Engineer: A lone cysteine sits in a loop at this site, near a set of largely hydrophobic strands. The target is the NlpC/P60 domain-containing protein from Priestia koreensis, and the binder is a 91-residue minibinder.

Target sequence: MSTETLKNLGSPVPVSDMQPGDLVFFDTYKKDGHVGIYAGNGKFLECQGKTGVYIADMSKGYFQRKFNGRVRRI

Starting binder: MLNLSSYKASETFIKENGKYYLIIYFTDIKTGKQPKPKKILLKDAETAKTVRDTVSLLRRRARRQRRKNRSYKNSHSRLAALLYVFVEMQQ

Structure prediction before any mutation:
């Protein structure tokens, strides 16, 4: 399963209704090229290779700029 | 895992050699066969707790949605898809 498959999984959710457990998408190297799981309070779970899954911030910085507003609730 | 609708999934959290992991087991509903489990490294204790809490929330959401008969396949495939997101993150 790829990010292309994941981007249409579940139901669309407005950003204003985003809840922990929702999938959040980012435009990195391509549209919807990166996916994470929202964890509340502007934080989300994501992975950058060898360090494993970690808690990142989407309320500011790089991921705030790359967040494309796509939210999916499974 | 092209068609996760034919799989159910379960998870286990372990600490091994000082590192935290989420282990995901997939079971083909039709045959009962299990492919090799997916082992997901979690950065630290705080992340492991957050992942555990998130998976618990997602299991509750799936149970509630099953009672409301929502159309996203069955609850087994929904949870399998959710847990597979962790596998996809590593790509």
């Amino acid at each position: 399963m790829s990010t292309e498959t994941l981007k249409n999984l579940g139901s669309p959710v407005p950003v204003s209704d985003m809840q922990p457990g929702d999938l959040v998408f980012f435009d990195t190297y391509k549209k919807d090229g990166h996916v994470g799981i929202y964890a509340g309070n502007g934080k989300f779970l994501e992975c950058q290779g060898k360090t494993g899954v970690y808690i990142a911030d989407m309320s500011k910085g790089y991921f705030q700029r790359k967040f494309n507003g796509r939210v999916r609730r499974i | 895992m092209l068609n996760l609708s034919s799989y159910k999934a379960s998870e286990t959290f372990i600490k091994e050699n000082g590192k935290y992991y989420l282990i995901i087991y997939f079971t083909d509903i039709k045959t009962g066969k299990q492919p090799k489990p997916k082992k997901i490294l979690l950065k630290d204790a705080e992340t492991a707790k957050t992942v555990r809490d998130t998976v618990s929330l997602l299991r509750r959401r799936a149970r509630r949605q099953r009672r409301k008969n929502r159309s996203y396949k069955n609850s087994h495939s929904r949870l399998a898809a959710l847990l597979y997101v962790f596998v996809e993150m590593q790509q």

Analyst: That is target Cys47. The binder meets the site mainly with two helices and a strand. All structures and binding effects here are computed, not measured.

Engineer: Each variant is built on the parent, the best design so far. How would you classify L58F with E88Q?

Analyst: Predicted to be enhancing, so this becomes the parent. In the first helix, Phe58 trades leucine's contact with target Gly21 for Ile74, a plausible hydrophobic partner for a ring. In the second, uncharged Gln88 keeps target Leu6 but leaves Ser2. Either mutation could be responsible.

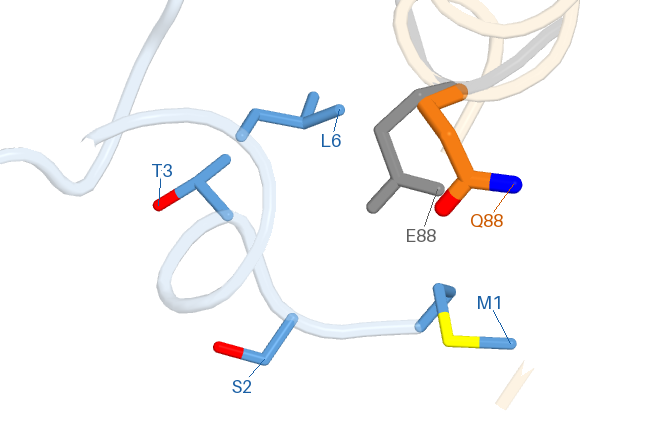
E88Q by target Met1, Ser2, Thr3 and Leu6, with the old side chain gray, the new one orange and the target blue. Each close-up shows one of several predicted models, with close polar atoms joined by dashes; only those that persist from model to model count as bonds in the text.

Engineer: Which way would L41A, V85A and F86Y move binding?

Analyst: Downward, in the prediction. Strand residue Ala41 keeps its backbone hydrogen bond to target Val53 but loses Gly52. Ala85 only grazes target Leu23 and Ile37, while Tyr86 retains phenylalanine's partners. Shortening two hydrophobic side chains probably costs packing.

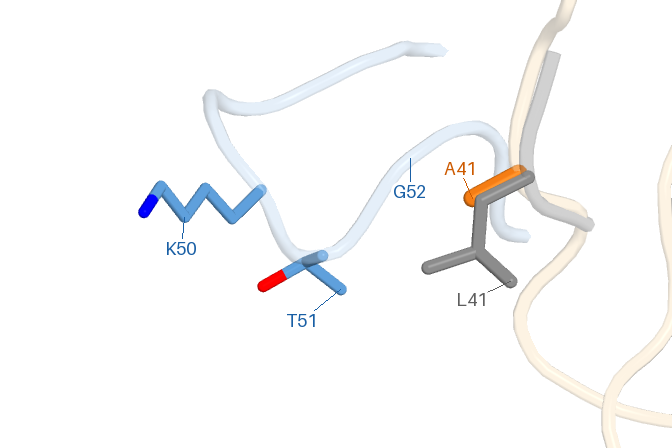
L41A by target Lys50, Thr51 and Gly52.

Engineer: Does L82F with Q88E outperform the parent?

Analyst: No, predicted performance is on par. Phe82, in the second helix, adds target Gly21 and Ile37 to its Ile74 contact. Glu88 regains target Ser2 and hydrogen-bonds to the Thr3 backbone. The extra contacts bring no net benefit, and the parent stays.

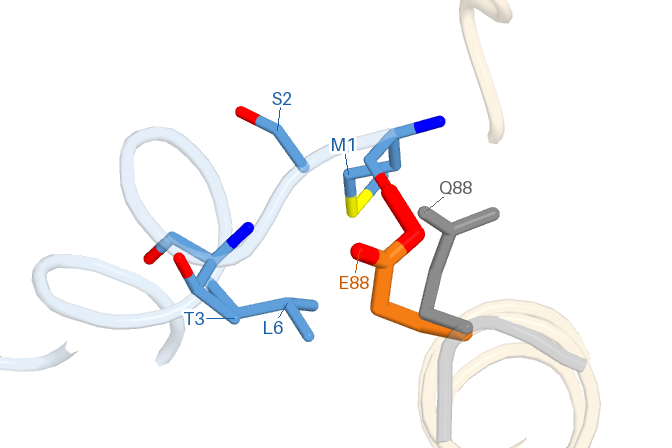
Q88E by target Met1, Ser2, Thr3 and Leu6.

Engineer: Do L82V and M89E leave affinity intact?

Analyst: No, predicted affinity drops. Val82 still reaches target Ile74, but Glu89 gives up methionine's hold on target Ile37, Leu45, Glu46 and Cys47, and the pose shifts. A carboxylate probably suits this largely nonpolar patch poorly.

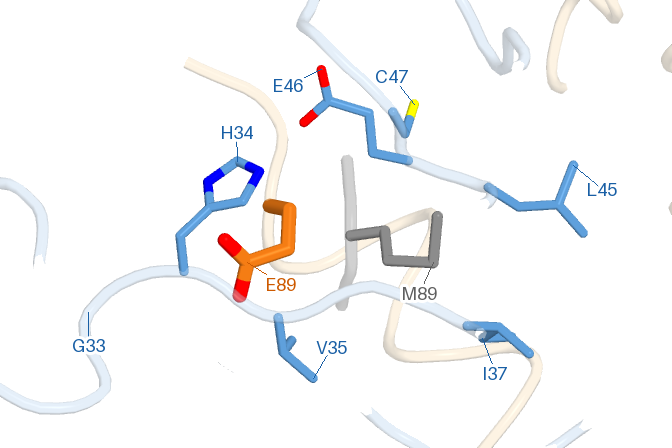
M89E by target Ile37, Leu45, Glu46 and Cys47.

Engineer: Should L41H, L82F and F86W together bind more strongly?

Analyst: No, the model suggests weaker binding. His41 swaps packing on target Gly52 for a hydrogen bond to the Thr51 backbone. Both new rings in the second helix reach more of the target, but the pose shifts, with Val85 losing target Leu23 and Met89 losing Ile37. The combined bulk may unseat that helix.

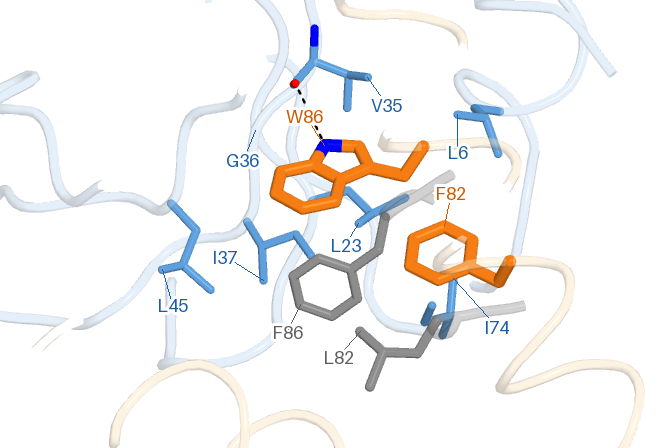
F86W and L82F by target Leu6, Leu23, Ile37, Leu45 and Ile74.

Engineer: How would you classify I40V, T50V and A62V?

Analyst: Enhancing, by prediction, and this is the new parent. In the first helix, Val50 replaces a hydroxyl with a methyl and packs on target Ile55 as well as Leu45. That hydrophobic match is the likeliest cause, though it is not isolated. Position 40 still only brushes target Val53, and 62 has no lasting contact.

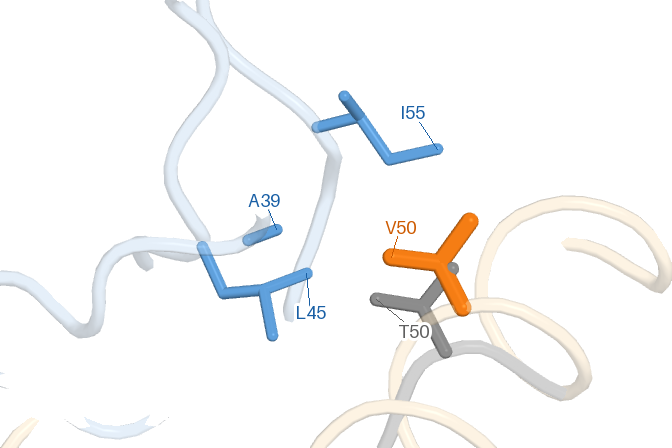
T50V by target Ala39, Leu45 and Ile55.

Engineer: In what direction would T54M, R78Y and Q90I take binding?

Analyst: The prediction points down. Met54 leaves target Pro20 for Gly21, Ile37 and Leu45. Tyr78 keeps target Ile74, and Ile90 settles against Cys47. Binder Leu82 meanwhile loses target Ile37, so the long methionine may be competing for occupied space.

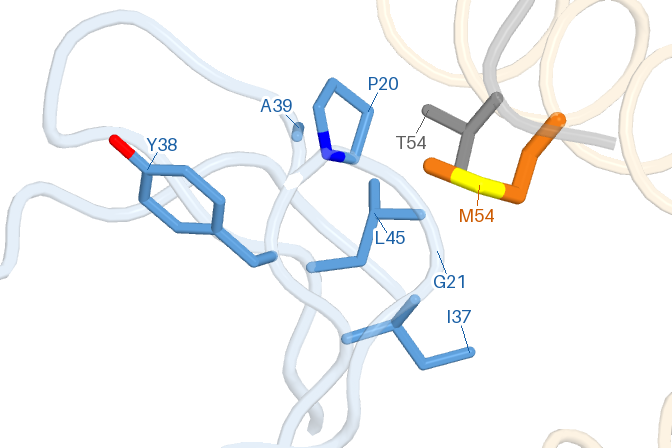
T54M by target Pro20, Gly21, Ile37 and Leu45.

Engineer: Is it correct that K43Y with Y72I beats the parent?

Analyst: No, they are modelled as level. Loop residue Tyr43 adds target Thr51 while keeping Tyr54 and the backbone hydrogen bond to Val53, which needs no particular side chain. Position 72, also in a loop, loses only a faint contact with target Ile74.

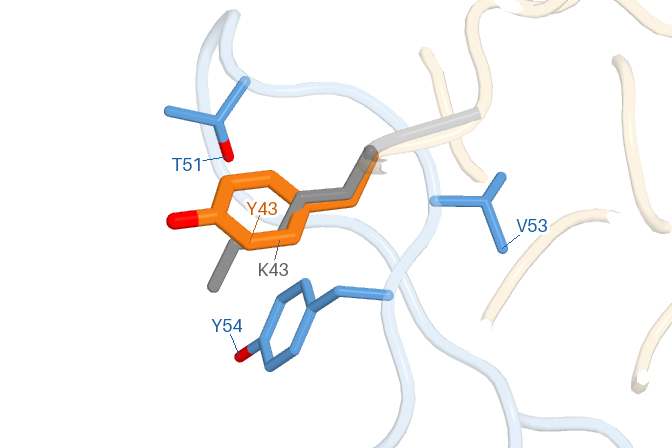
K43Y by target Thr51, Val53 and Tyr54.

Engineer: Does affinity hold up with V40L and Y84V?

Analyst: No, it is expected to fall. Leu40 still skims target Val53, and Val84 packs on target Met1 as tyrosine does. Elsewhere, binder Thr54 and Leu57 lose target Pro20, but the mutated residues' own contacts don't explain the decline.

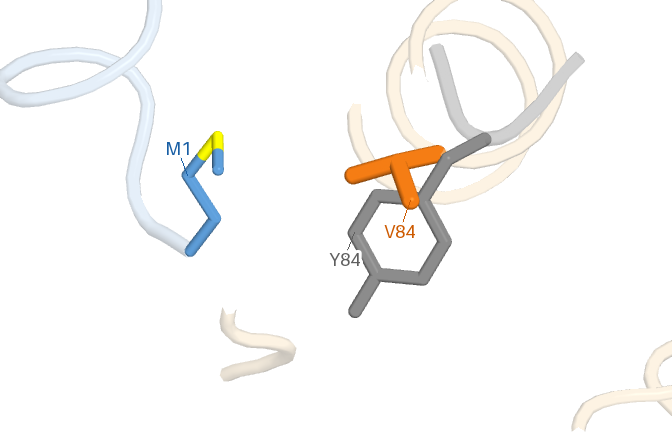
Y84V by target Met1.

Engineer: Is R61E with M89R predicted to bind more strongly?

Analyst: No, it appears to bind more weakly. Arg61, in the first helix, forms a salt bridge with target Asp22 and a hydrogen bond to the Pro20 backbone. Glutamate can replace neither. Arg89 also loses all steady contact, again suggesting that charge is unwelcome there, though the two effects cannot be separated.

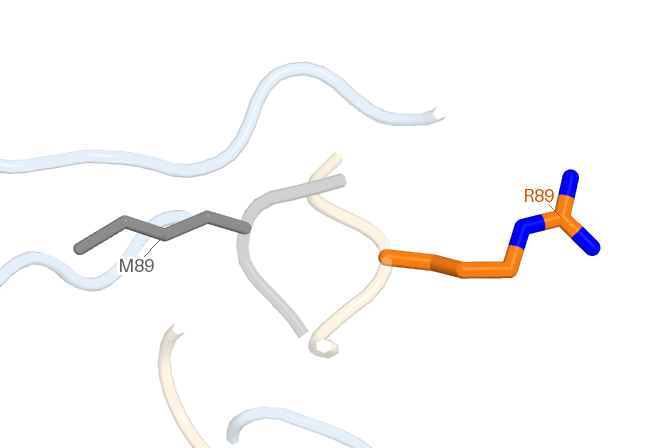
M89R with the old binder laid onto the new pose and no target residue near enough to draw.

Engineer: Is L82F with M89L enhancing, neutral or detrimental?

Analyst: Neutral, as computed. Phe82 keeps target Ile74 and exchanges Ile37 for Gly21. Leu89 touches target Val35 and Ile37, a smaller footprint than methionine's. Staying hydrophobic seems to matter more here than reaching target Cys47.

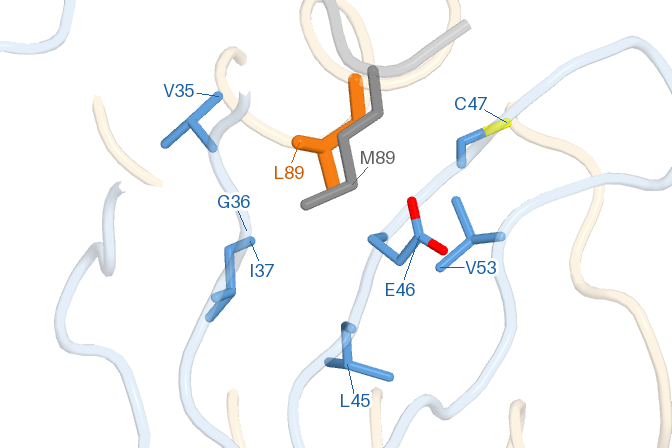
M89L by target Val35, Ile37, Leu45 and Cys47.

Engineer: Where would V40A, L42D and L57R move binding?

Analyst: Sharply downward, in the model. Ala40 remains marginal and Arg57 keeps target Pro20, but Asp42 nearly loses leucine's contact with target Val53. Neighbouring Leu41 loses target Thr51 and Gly52. A charge replacing that hydrophobic contact plausibly loosens the strand, though all three mutations may contribute.

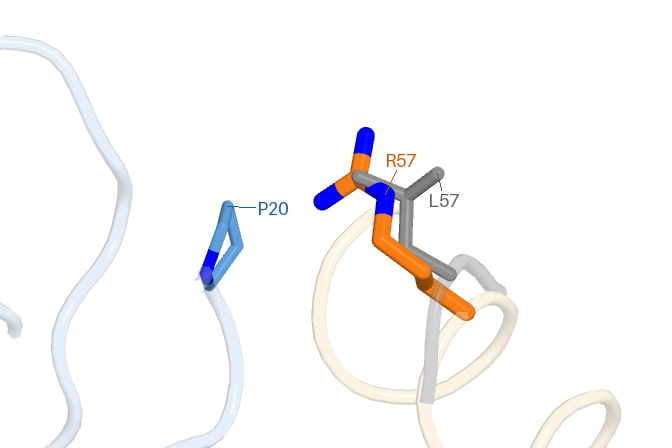
L57R by target Pro20.

Engineer: Do Y84F, F86L and M89L together outperform the parent?

Analyst: No, the prediction is a tie. Phe84 lets go of target Met1, Leu86 keeps Ile37 but loses Leu45, and Leu89 again touches Val35 and Ile37. The second helix apparently tolerates some lost packing when this face stays nonpolar.

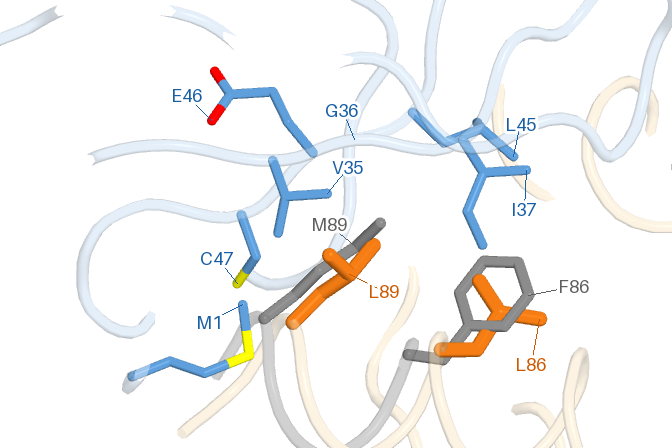
M89L and F86L by target Val35, Ile37, Leu45 and Cys47.

Engineer: Do T54V and Y72R preserve affinity?

Analyst: Yes, predicted affinity is intact, and the parent is retained. Val54, about threonine's size, keeps target Pro20 and adds Ala39, although binder Arg61 loses its hydrogen bond to that proline. Arg72 gives up only a passing contact with target Ile74.

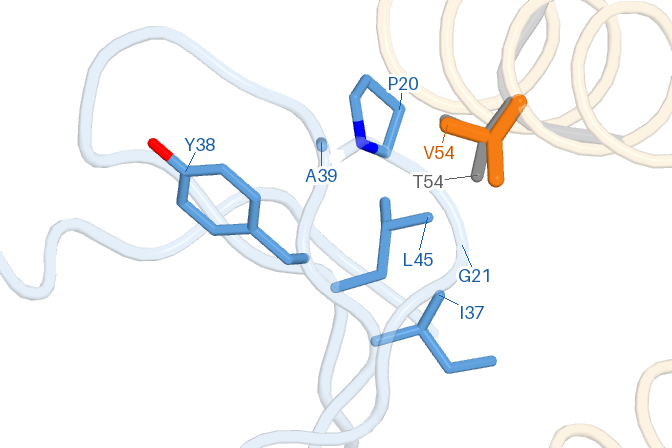
T54V by target Pro20 and Ala39.

Engineer: Would M1I with Q88M bind more strongly?

Analyst: No, it looks comparable in the model. The binder's first residue loses target Met1. Met88 trades glutamine's hydrogen bond to that residue's backbone for added packing on target Ser2 and Leu6, perhaps an even exchange.

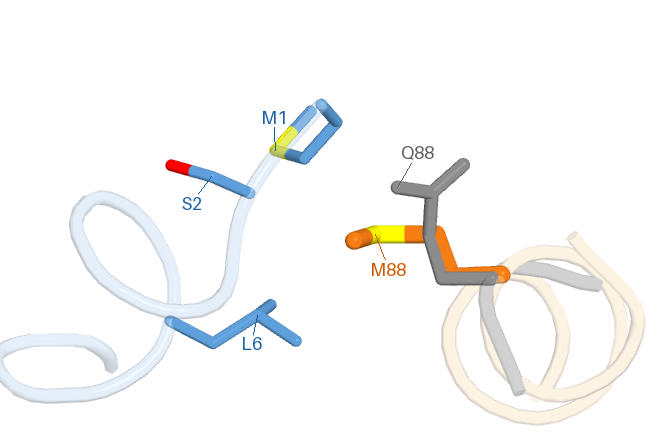
Q88M by target Met1, Ser2 and Leu6.

Engineer: How would you classify M1E, V40L and Y84W?

Analyst: Detrimental, as predicted. Glu1 and Trp84 both lose target Met1, and Leu40 has no steady contact. Losing Met1 from either position is tolerated in other variants, so it is a weak explanation. V40L recurs in a weaker variant, which is suggestive but inconclusive.

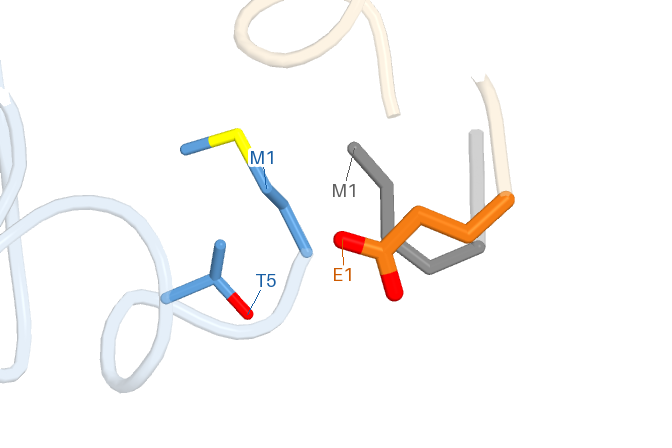
M1E by target Met1 and Thr5.

Engineer: Which way does binding go with T47Y and F86P?

Analyst: Far down, by prediction. Tyr47, in the first helix, leaves target Val53 and Tyr54 for Ile55. Pro86 abandons target Ile37 and Leu45, and the binder adopts a different pose. Proline lacks the backbone NH a helix needs and probably distorts it, though the bulky tyrosine may share responsibility.

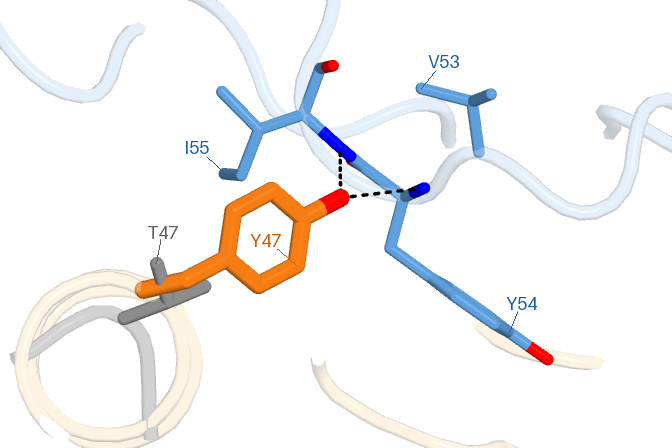
T47Y by target Val53, Tyr54 and Ile55, with the old binder laid onto the new pose.

Engineer: Do T47S, V51I and A81K together beat the parent?

Analyst: No, they are computed to match it. Ser47 keeps target Tyr54 but loses Val53, which the longer Ile51 picks up alongside Leu45, possibly compensating. Lys81, in the second helix, keeps target Ile74 and adds Leu9.

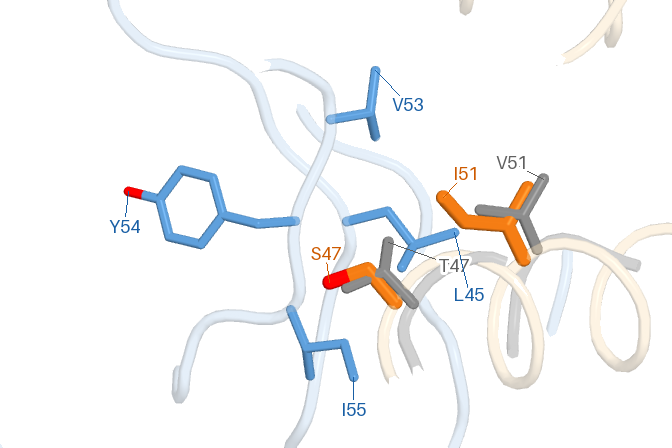
T47S and V51I by target Leu45, Val53, Tyr54 and Ile55.

Engineer: Is affinity intact with T47L and Q88I?

Analyst: No, modelled affinity declines. Leu47 adds target Ile55, while Ile88 loses the hydrogen bond to target Met1 and gains Leu6. Binder Leu41 loses its packing and its backbone hydrogen bond to target Val53. A larger residue at 47 may pry the strand away.

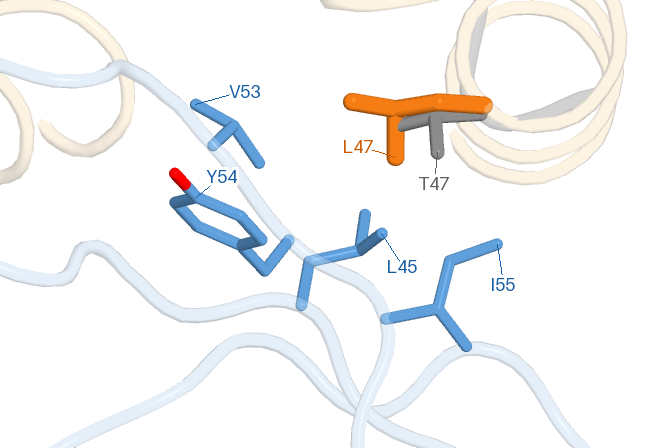
T47L by target Leu45, Val53, Tyr54 and Ile55.

Engineer: Which design comes out best overall?

Analyst: The one carrying I40V, T50V, L58F, A62V and E88Q. It is predicted to bind far better than the start, with a confidently modelled interface.

Final binder: MLNLSSYKASETFIKENGKYYLIIYFTDIKTGKQPKPKKVLLKDAETAKVVRDTVSLFRRRVRRQRRKNRSYKNSHSRLAALLYVFVQMQQ

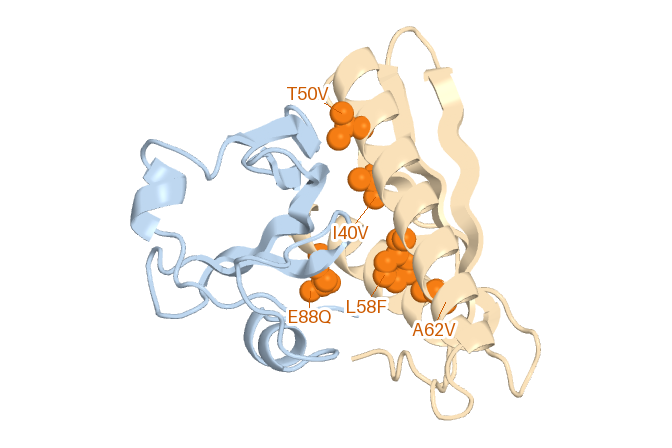
The final complex, with the target pale blue, the binder pale orange and side chains that differ from the start as orange spheres.

Engineer: What does this target want from a binder?

Analyst: The predictions favor hydrophobic side chains at binder positions 82, 85, 86 and 89, covering target Leu23, Ile37, Leu45 and Ile74. In the first helix, they favor Val50 against target Leu45 and Ile55, Phe58 against Ile74, Arg61 by Asp22, and compact residues at 47 and 54. Binder Leu41 and Lys43 should keep their backbone pairing with target Val53, supported by a nonpolar 42. Positions 43, 72 and 88 allow some variety in side chain.

Since the mutations come in groups, the warnings are inferences too. The predictions disfavor charge at 42 or 89, an acid at 61, proline at 86, alanines at 41 and 85, and added bulk that displaces neighbouring contacts.